# Mutating a minibinder against a MobA-like NTP transferase

The target is a MobA-like NTP transferase domain-containing protein from Acidobacteriota.

Target sequence: MNRLTEELNSSEGSASRSLPADSRLLTPNSVTAIILAAGRSERMGAFKPLLSFGRKTVIETCIEHIRAGGIENVVVVLGPRAEDVKEQLKNSGVTFVINPDAASEMSASIACAVRHLSLETKAVVITPADHPAVPSEVIATIVNEWQRGARLIVPTWNERGGHPVLIDLSFRDELLSLDPRRGLKVLFDAHRDEVRRVPVDSNFIARDMDTWDDYRALHEEVFGVPPPKPMFRGQK

Starting binder: SLEREVREYKAEMPRDTAMLYAKLAELINKYIAHGGTNRKDRDEIIEMIPFSQEYIQGMQQDYQVLYEEWEEEMRRTGGSPRR

Computed backbone of the complex, before any changes:
Amino acid sequence: MNRLTEELNSSEGSASRSLPADSRLLTPNSVTAIILAAGRSERMGAFKPLLSFGRKTVIETCIEHIRAGGIENVVVVLGPRAEDVKEQLKNSGVTFVINPDAASEMSASIACAVRHLSLETKAVVITPADHPAVPSEVIATIVNEWQRGARLIVPTWNERGGHPVLIDLSFRDELLSLDPRRGLKVLFDAHRDEVRRVPVDSNFIARDMDTWDDYRALHEEVFGVPPPKPMFRGQK
Amino acid sequence: SLEREVREYKAEMPRDTAMLYAKLAELINKYIAHGGTNRKDRDEIIEMIPFSQEYIQGMQQDYQVLYEEWEEEMRRTGGSPRR
Repeated sequence: MNRLTEELNSSEGSASRSLPADSRLLTPNSVTAIILAAGRSERMGAFKPLLSFGRKTVIETCIEHIRAGGIENVVVVLGPRAEDVKEQLKNSGVTFVINPDAASEMSASIACAVRHLSLETKAVVITPADHPAVPSEVIATIVNEWQRGARLIVPTWNERGGHPVLIDLSFRDELLSLDPRRGLKVLFDAHRDEVRRVPVDSNFIARDMDTWDDYRALHEEVFGVPPPKPMFRGQK
Repeated sequence: SLEREVREYKAEMPRDTAMLYAKLAELINKYIAHGGTNRKDRDEIIEMIPFSQEYIQGMQQDYQVLYEEWEEEMRRTGGSPRR
């Protein structure tokens, strides 16, 4: 379970008492997805967002599912491998934001993205780049809950919270000031009564990809086979 | 060794091909079970077909490269199996 999942699982579900917002229009620009791709892949020794996942990369699959779920605007937060990711995604129509501090926590990457959002953005969907199998239906479900007035939304499977989450930008200042050690947990704990926990029919919302075995198992589950073997004989 | 890698690829190709066929059969049965009209089920099948073709082609290409390297090594050493 990654840091975002831990933060969400510590925010136990409660009935929201927040007043519903005014009727919300979903326009192409009202929701922006933030994909967090600035981390180091120390345990795997490989840069996870660029690993193959079927006919695409992990990060391309994330983008595809986000867009199929109804979110057009995608911001990708990059770190050490920024140029490789930009080349891979050059025709994807995403916005790149650089977090220059390779040692920083995920909260710094979130703040970098939030500073660059257009004024038209009313809510953000936040996901790490290493959950490529999350179905587009999950994306659509959490956006629908926002349209119905929820401001803090966490998908759950077997009562465990996962990714992606949705946060209304009425919390913009809190997103800009997250405690680096506690991250989104601070925000969700402070507003526990408002958190809408939405049951979904997919365990992929909480499926970590931290090791080579995790990656192979995930690829095999989705495609029936392990990832293709690389042909880099001189670089092994 | 090259010989070991060649043997492993030779064994893996029919196994992985069977796994791809089994996955396609699973997806097709799900689509039929849901009435043959579910767009998500259909799209999974549509994406799986070119992936399977490319996967099989990639394995065949990798095997060909590895086999040719092994043959060249065998020629340099007089064509005898190594121990």

Every structure and binding outcome here is computed, not measured.

## Glu12Asp, Asp16Trp and Tyr55Arg

Consider Glu12Asp, Asp16Trp and Tyr55Arg in the binder: predicted affinity falls far below that of the start, which remains the working design. On helix 1, Glu12 originally pairs with target Lys229, while Asp16 only grazes the target. On helix 2, Tyr55 rests against target Val225 and Pro228 and hydrogen-bonds to the Pro226 backbone. Arginine may suit that nonpolar loop poorly, but the mutant has no reliable pose and the blame cannot be divided.

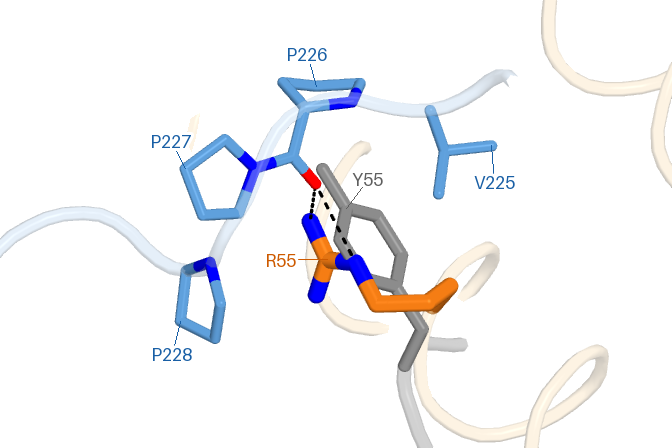
Tyr55Arg beside target Val225 to Pro228, with the old side chain gray, the new one orange and target residues blue. Here and below, any dashes link polar atoms that lie close in one sampled model; a bond that most other predictions lack is treated as absent in the text.

## Met59Glu

My read on Met59Glu is a large predicted loss of affinity. Binder Met59 makes no lasting target contact, and the mutant cannot be placed with confidence, so contacts do not explain the drop.

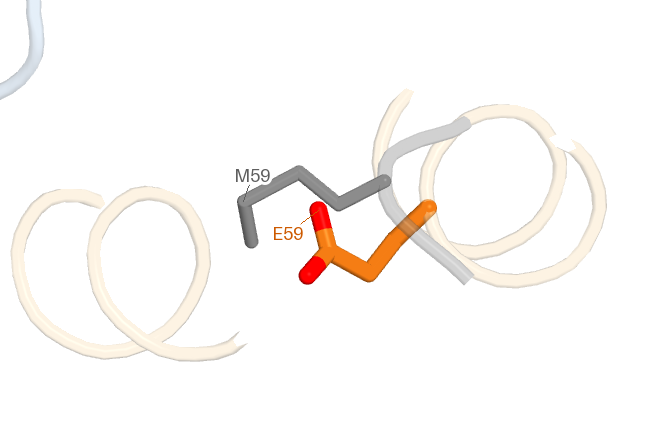
Met59Glu laid onto the working design's pose, with no target residue close enough to draw.

## Met19Trp, Phe51Ala and Tyr55Phe

Together, Met19Trp, Phe51Ala and Tyr55Phe are expected to lower affinity sharply. Binder Phe51 lies against target Gly54, Arg55, His219, Phe223 and Val225, a surface alanine could hardly cover. However, tryptophan also adds bulk near target Gly224, and binder position 55 loses its hydroxyl. No dependable pose emerges, and any of these could matter.

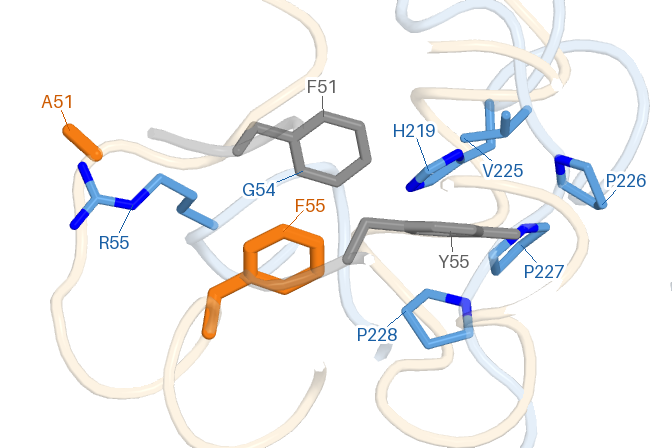
Phe51Ala and Tyr55Phe laid onto the working pose, near target Arg55, His219 and Val225 to Pro228.

## Met48Gln and Asp62Asn

Predicted binding for Met48Gln with Asp62Asn is far weaker than for the working design. On binder helix 2, Met48 originally brushes target Phe223 and Asp62 leans on target Met231. With no trustworthy model of the mutant complex, the cause is unclear.

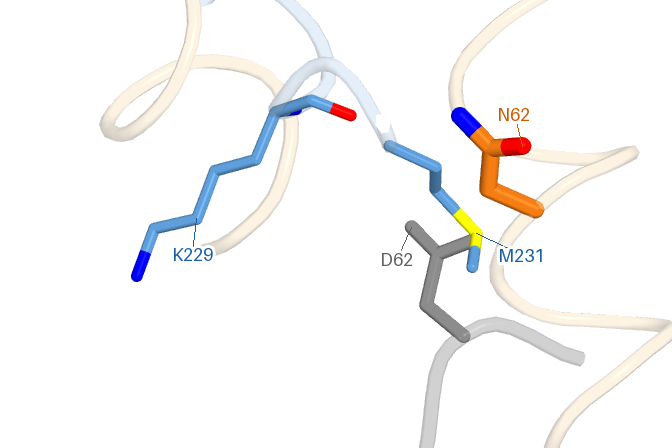
Asp62Asn laid onto the working pose, beside target Lys229 and Met231.

## Asp16Leu and Asp62Asn

The mutant with Asp16Leu and Asp62Asn behaves as a much improved binder in the prediction and becomes the working design. Leu16 settles against target Pro226, plausibly a better partner for a nonpolar ring than a charged aspartate. Asn62 stays on target Met231 and adds a hydrogen bond to the Lys229 backbone; unlike a carboxylate, its amide can donate one. Asp62Asn also appears in the previous mutant, so it does not guarantee a gain.

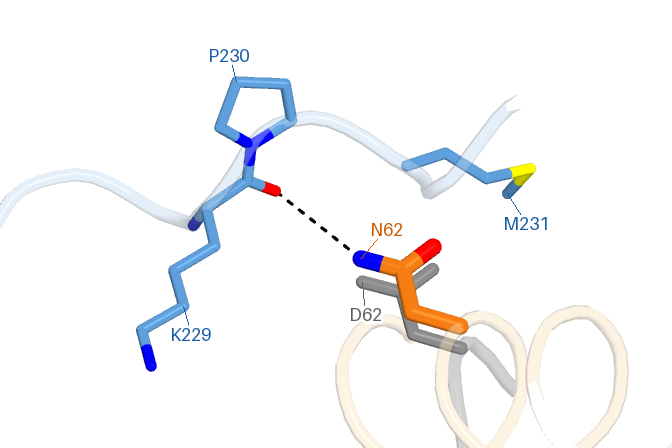
Asp62Asn with target Lys229, Pro230 and Met231.

## Met59Glu, with Leu16 and Asn62 present

Consider Met59Glu again: predicted affinity is now about unchanged, and the mutation is not kept. Glu59 skims target Pro228 and Lys229, while binder Tyr9 and Met48 gain contact with target Lys229 and Phe223, respectively. The contrast with its earlier result shows how much the surrounding sequence matters.

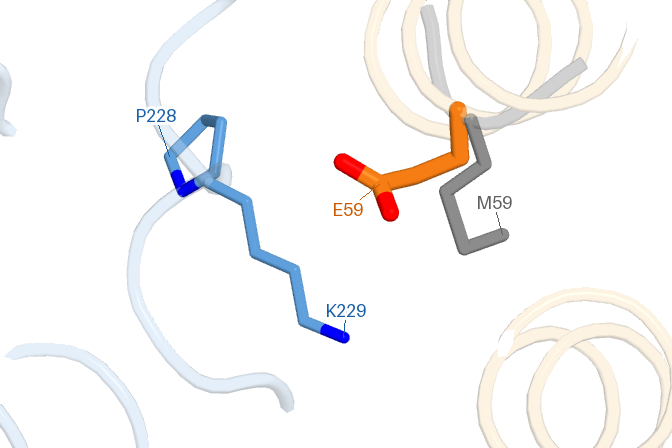
Met59Glu near target Pro228 and Lys229.

## Leu20Gln, Lys40Arg and Glu54His

For Leu20Gln, Lys40Arg and Glu54His, I read the prediction as a steep loss of affinity. In the working design, Leu20 touches target Val225, while Lys40 and Glu54 form salt bridges with target Glu137 and Arg55. Arginine preserves a charge, but glutamine makes a nonpolar contact polar and histidine removes a negative charge. These are only suspects, since the mutant's pose is uncertain.

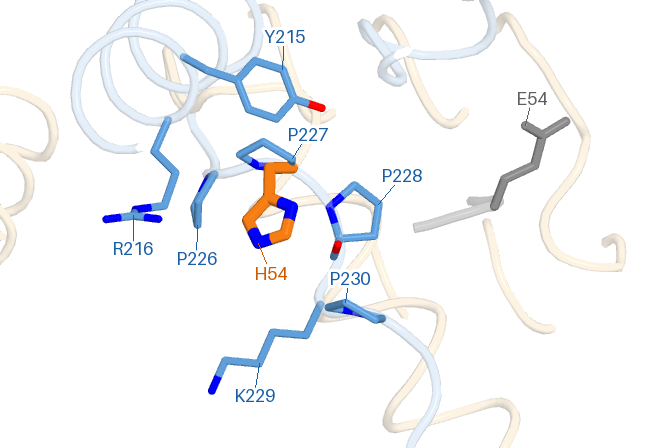
Glu54His laid onto the working pose, with target Tyr215, Arg216 and Pro226 to Pro230.

## Glu5Tyr and Lys23Gln

Glu5Tyr and Lys23Gln, both on helix 1, are expected to reduce affinity greatly. Tyr5 gains contact with target Phe232 and a hydrogen bond to the Pro230 backbone. Gln23, however, loses lysine's hydrogen bond to the target Glu221 backbone and scarcely reaches Phe223 and Gly224. Binder Lys40 and Phe51 also lose some packing. Lysine may suit this spot because a target helix ends here, exposing carbonyls that favor positive charge.

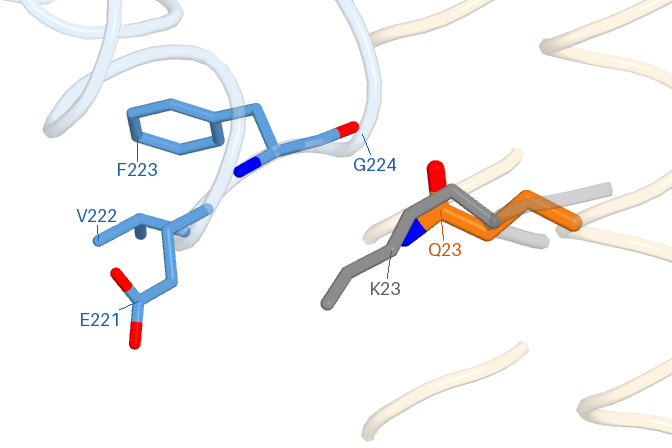
Lys23Gln beside target Glu221 to Gly224.

## Met48Leu

Computed binding for Met48Leu is weaker than for the working design. Yet leucine sits against target Phe223, which methionine only brushes. The contacts do not explain the loss, a reminder that closer packing need not help.

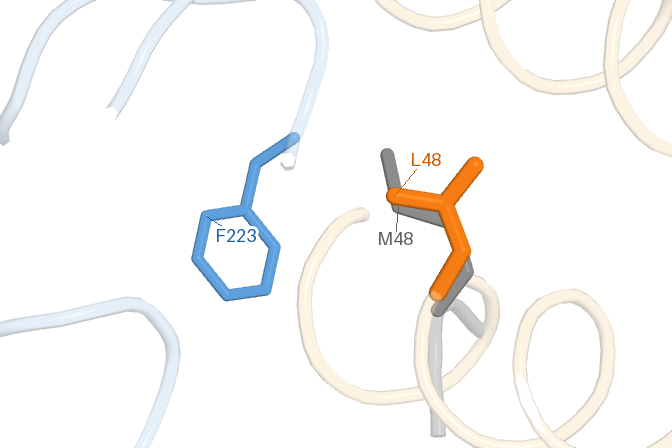
Met48Leu next to target Phe223.

## Lys23Ala, Lys40Arg and Glu69Leu

The mutant carrying Lys23Ala, Lys40Arg and Glu69Leu is modelled as a severely compromised binder, with no reliable pose. Alanine cannot replace Lys23's hydrogen bond to target Glu221, whereas Glu69 has only a marginal contact with target Phe232 to lose. Suspicion falls on position 23 again, although Lys40Arg also recurs from an earlier loss.

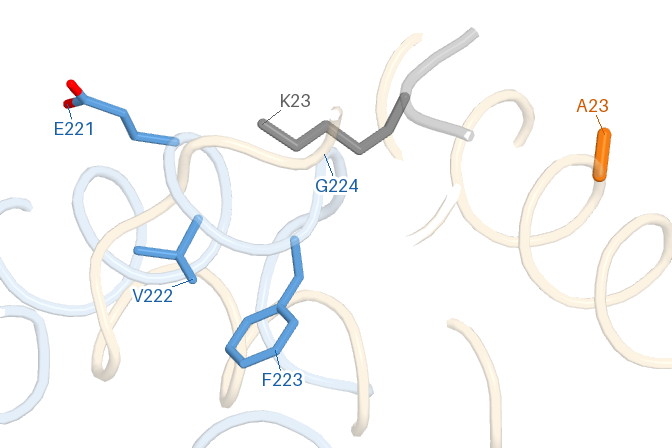
Lys23Ala laid onto the working pose, beside target Glu221 to Gly224.

## Phe51Trp

Consider Phe51Trp alone: predicted affinity drops steeply. Tryptophan keeps phenylalanine's neighbors and adds a hydrogen bond to the target Gly54 backbone. Elsewhere, binder Met19 and Lys40 lose packing against target Val225 and Glu137, and binder Lys23 loses its bond to target Glu221. The larger ring may shift the binder enough to loosen these contacts.

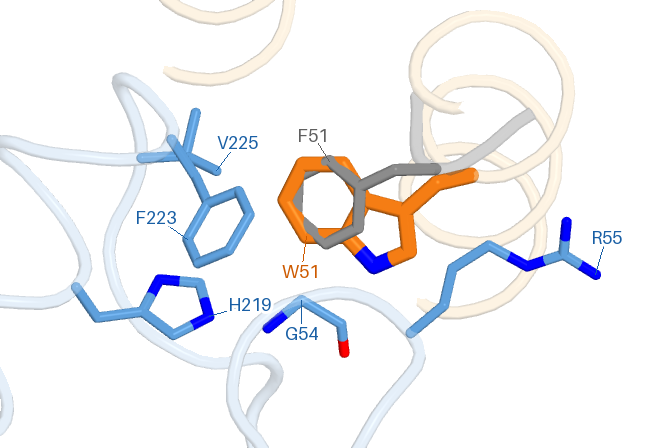
Phe51Trp among target Gly54, Arg55, His219, Phe223 and Val225.

## Met48Gln, Pro50Leu and Met59Glu

My read on Met48Gln, Pro50Leu and Met59Glu is a predicted gain in affinity, and all three enter the working design. Gln48 lies against target Phe223 and hydrogen-bonds to its backbone, which a leucine side chain cannot do. Leu50 keeps proline's contact with target Arg55 and may make helix 2 more regular, while nearby binder Glu47 gains a salt bridge to that arginine. Glu59 only grazes target Lys229. Both Met48Gln and Met59Glu feature in earlier losses, so the credit belongs to the combination.

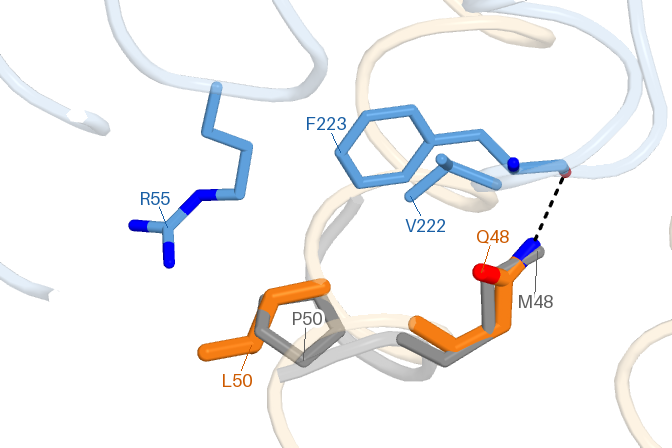
Met48Gln and Pro50Leu with target Arg55, Val222 and Phe223.

## Pro14Glu

Pro14Glu is expected to raise affinity and is carried forward. Neither side chain holds a target contact, but others appear: binder Tyr9 meets target Phe232, binder Glu59 forms a salt bridge with target Lys229, and binder Asn62 hydrogen-bonds to the target Pro230 backbone. Proline interrupts helical hydrogen bonding, so replacing it may let helix 1 sit better against the target loop.

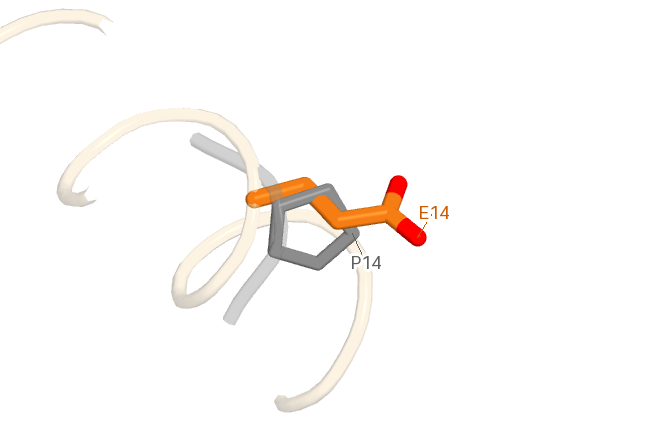
Pro14Glu, with no target residue close enough to draw.

## Glu47Trp and Gln61Ser

With Glu47Trp and Gln61Ser, predicted binding is weaker than for the working design. Trp47 gives up the salt bridge to target Arg55, and the short Ser61 hardly reaches target Met231, where glutamine rests. Either loss could contribute.

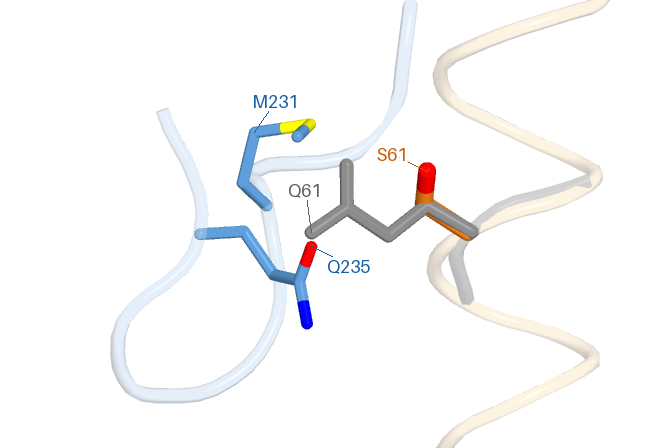
Gln61Ser near target Met231 and Gln235.

## Met19Arg and Gln61Glu

The mutant with Met19Arg and Gln61Glu is predicted to bind about as well as the working design, which stays unchanged. Arg19 trades methionine's packing on target Glu220, Gly224 and Val225 for a salt bridge to Glu220 and a hydrogen bond to the Gly224 backbone, perhaps an even exchange. Glu61 preserves the contact with target Met231.

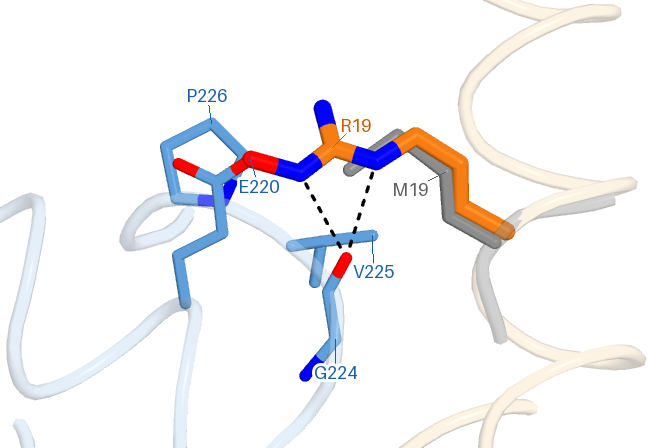
Met19Arg with target Glu220 and Gly224 to Pro226.

## Leu50Phe and Asn62His

Consider Leu50Phe with Asn62His: modelled affinity is lowered. Phe50 still meets target Arg55. His62 retains target Met231 but loses asparagine's hydrogen bonds to the Pro230 and Phe232 backbone, along with its Phe232 packing. Binder Tyr9 and Glu59 also lose contacts with this loop, suggesting that the small amide helps hold it in place.

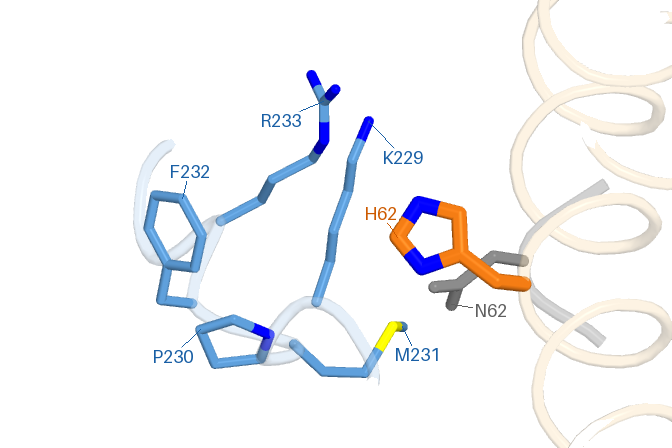
Asn62His beside target Lys229 to Arg233.

## Glu47Lys

I read Glu47Lys as a predicted loss of affinity. The reversed charge swaps a salt bridge with target Arg55 for one with target Glu64, and binder Tyr9 leaves target Phe232. The new pairing apparently does not make up for what is lost.

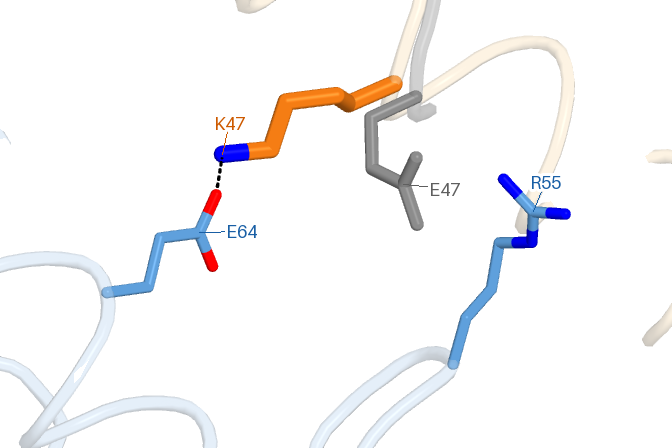
Glu47Lys with target Arg55 and Glu64.

## What this target wants from a binder

The best design carries Pro14Glu, Asp16Leu, Met48Gln, Pro50Leu, Met59Glu and Asp62Asn. It has a confidently modelled interface and is predicted to bind far better than the start.

Final binder: SLEREVREYKAEMERLTAMLYAKLAELINKYIAHGGTNRKDRDEIIEQILFSQEYIQGEQQNYQVLYEEWEEEMRRTGGSPRR

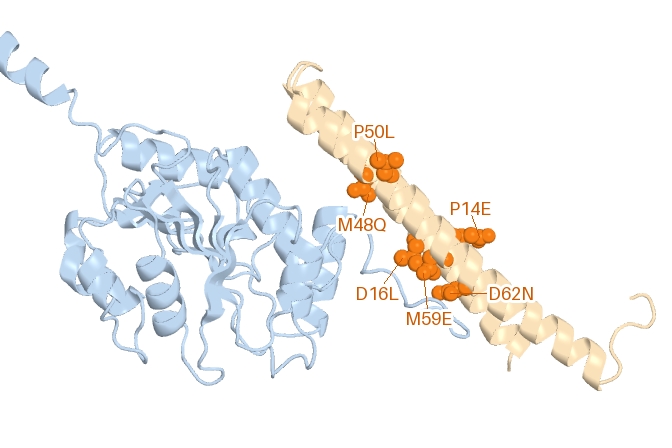
The whole final complex, with the target pale blue, the binder pale orange and side chains that differ from the start as orange spheres.

The predictions favor nonpolar cover for the target stretch from Phe223 to Pro228, supplied by binder Leu16, Leu20, Phe51 and Tyr55. They also favor side chains that hydrogen-bond to exposed target backbone: Lys23 and Gln48 at the end of the target helix, and Asn62 along the loop that follows. Acidic binder residues meet the target's positive charges, with Glu47 and Glu54 at target Arg55 and Glu59 at target Lys229. Binder positions 19 and 61 tolerate arginine and glutamate, at least together.

The predictions disfavor proline at binder position 14, leucine at 48, tryptophan at 51 and lysine at 47, each tested by a single mutation. The case for most other positions rests on modelled contacts and combined mutations, so any change should be judged in the sequence that will carry it.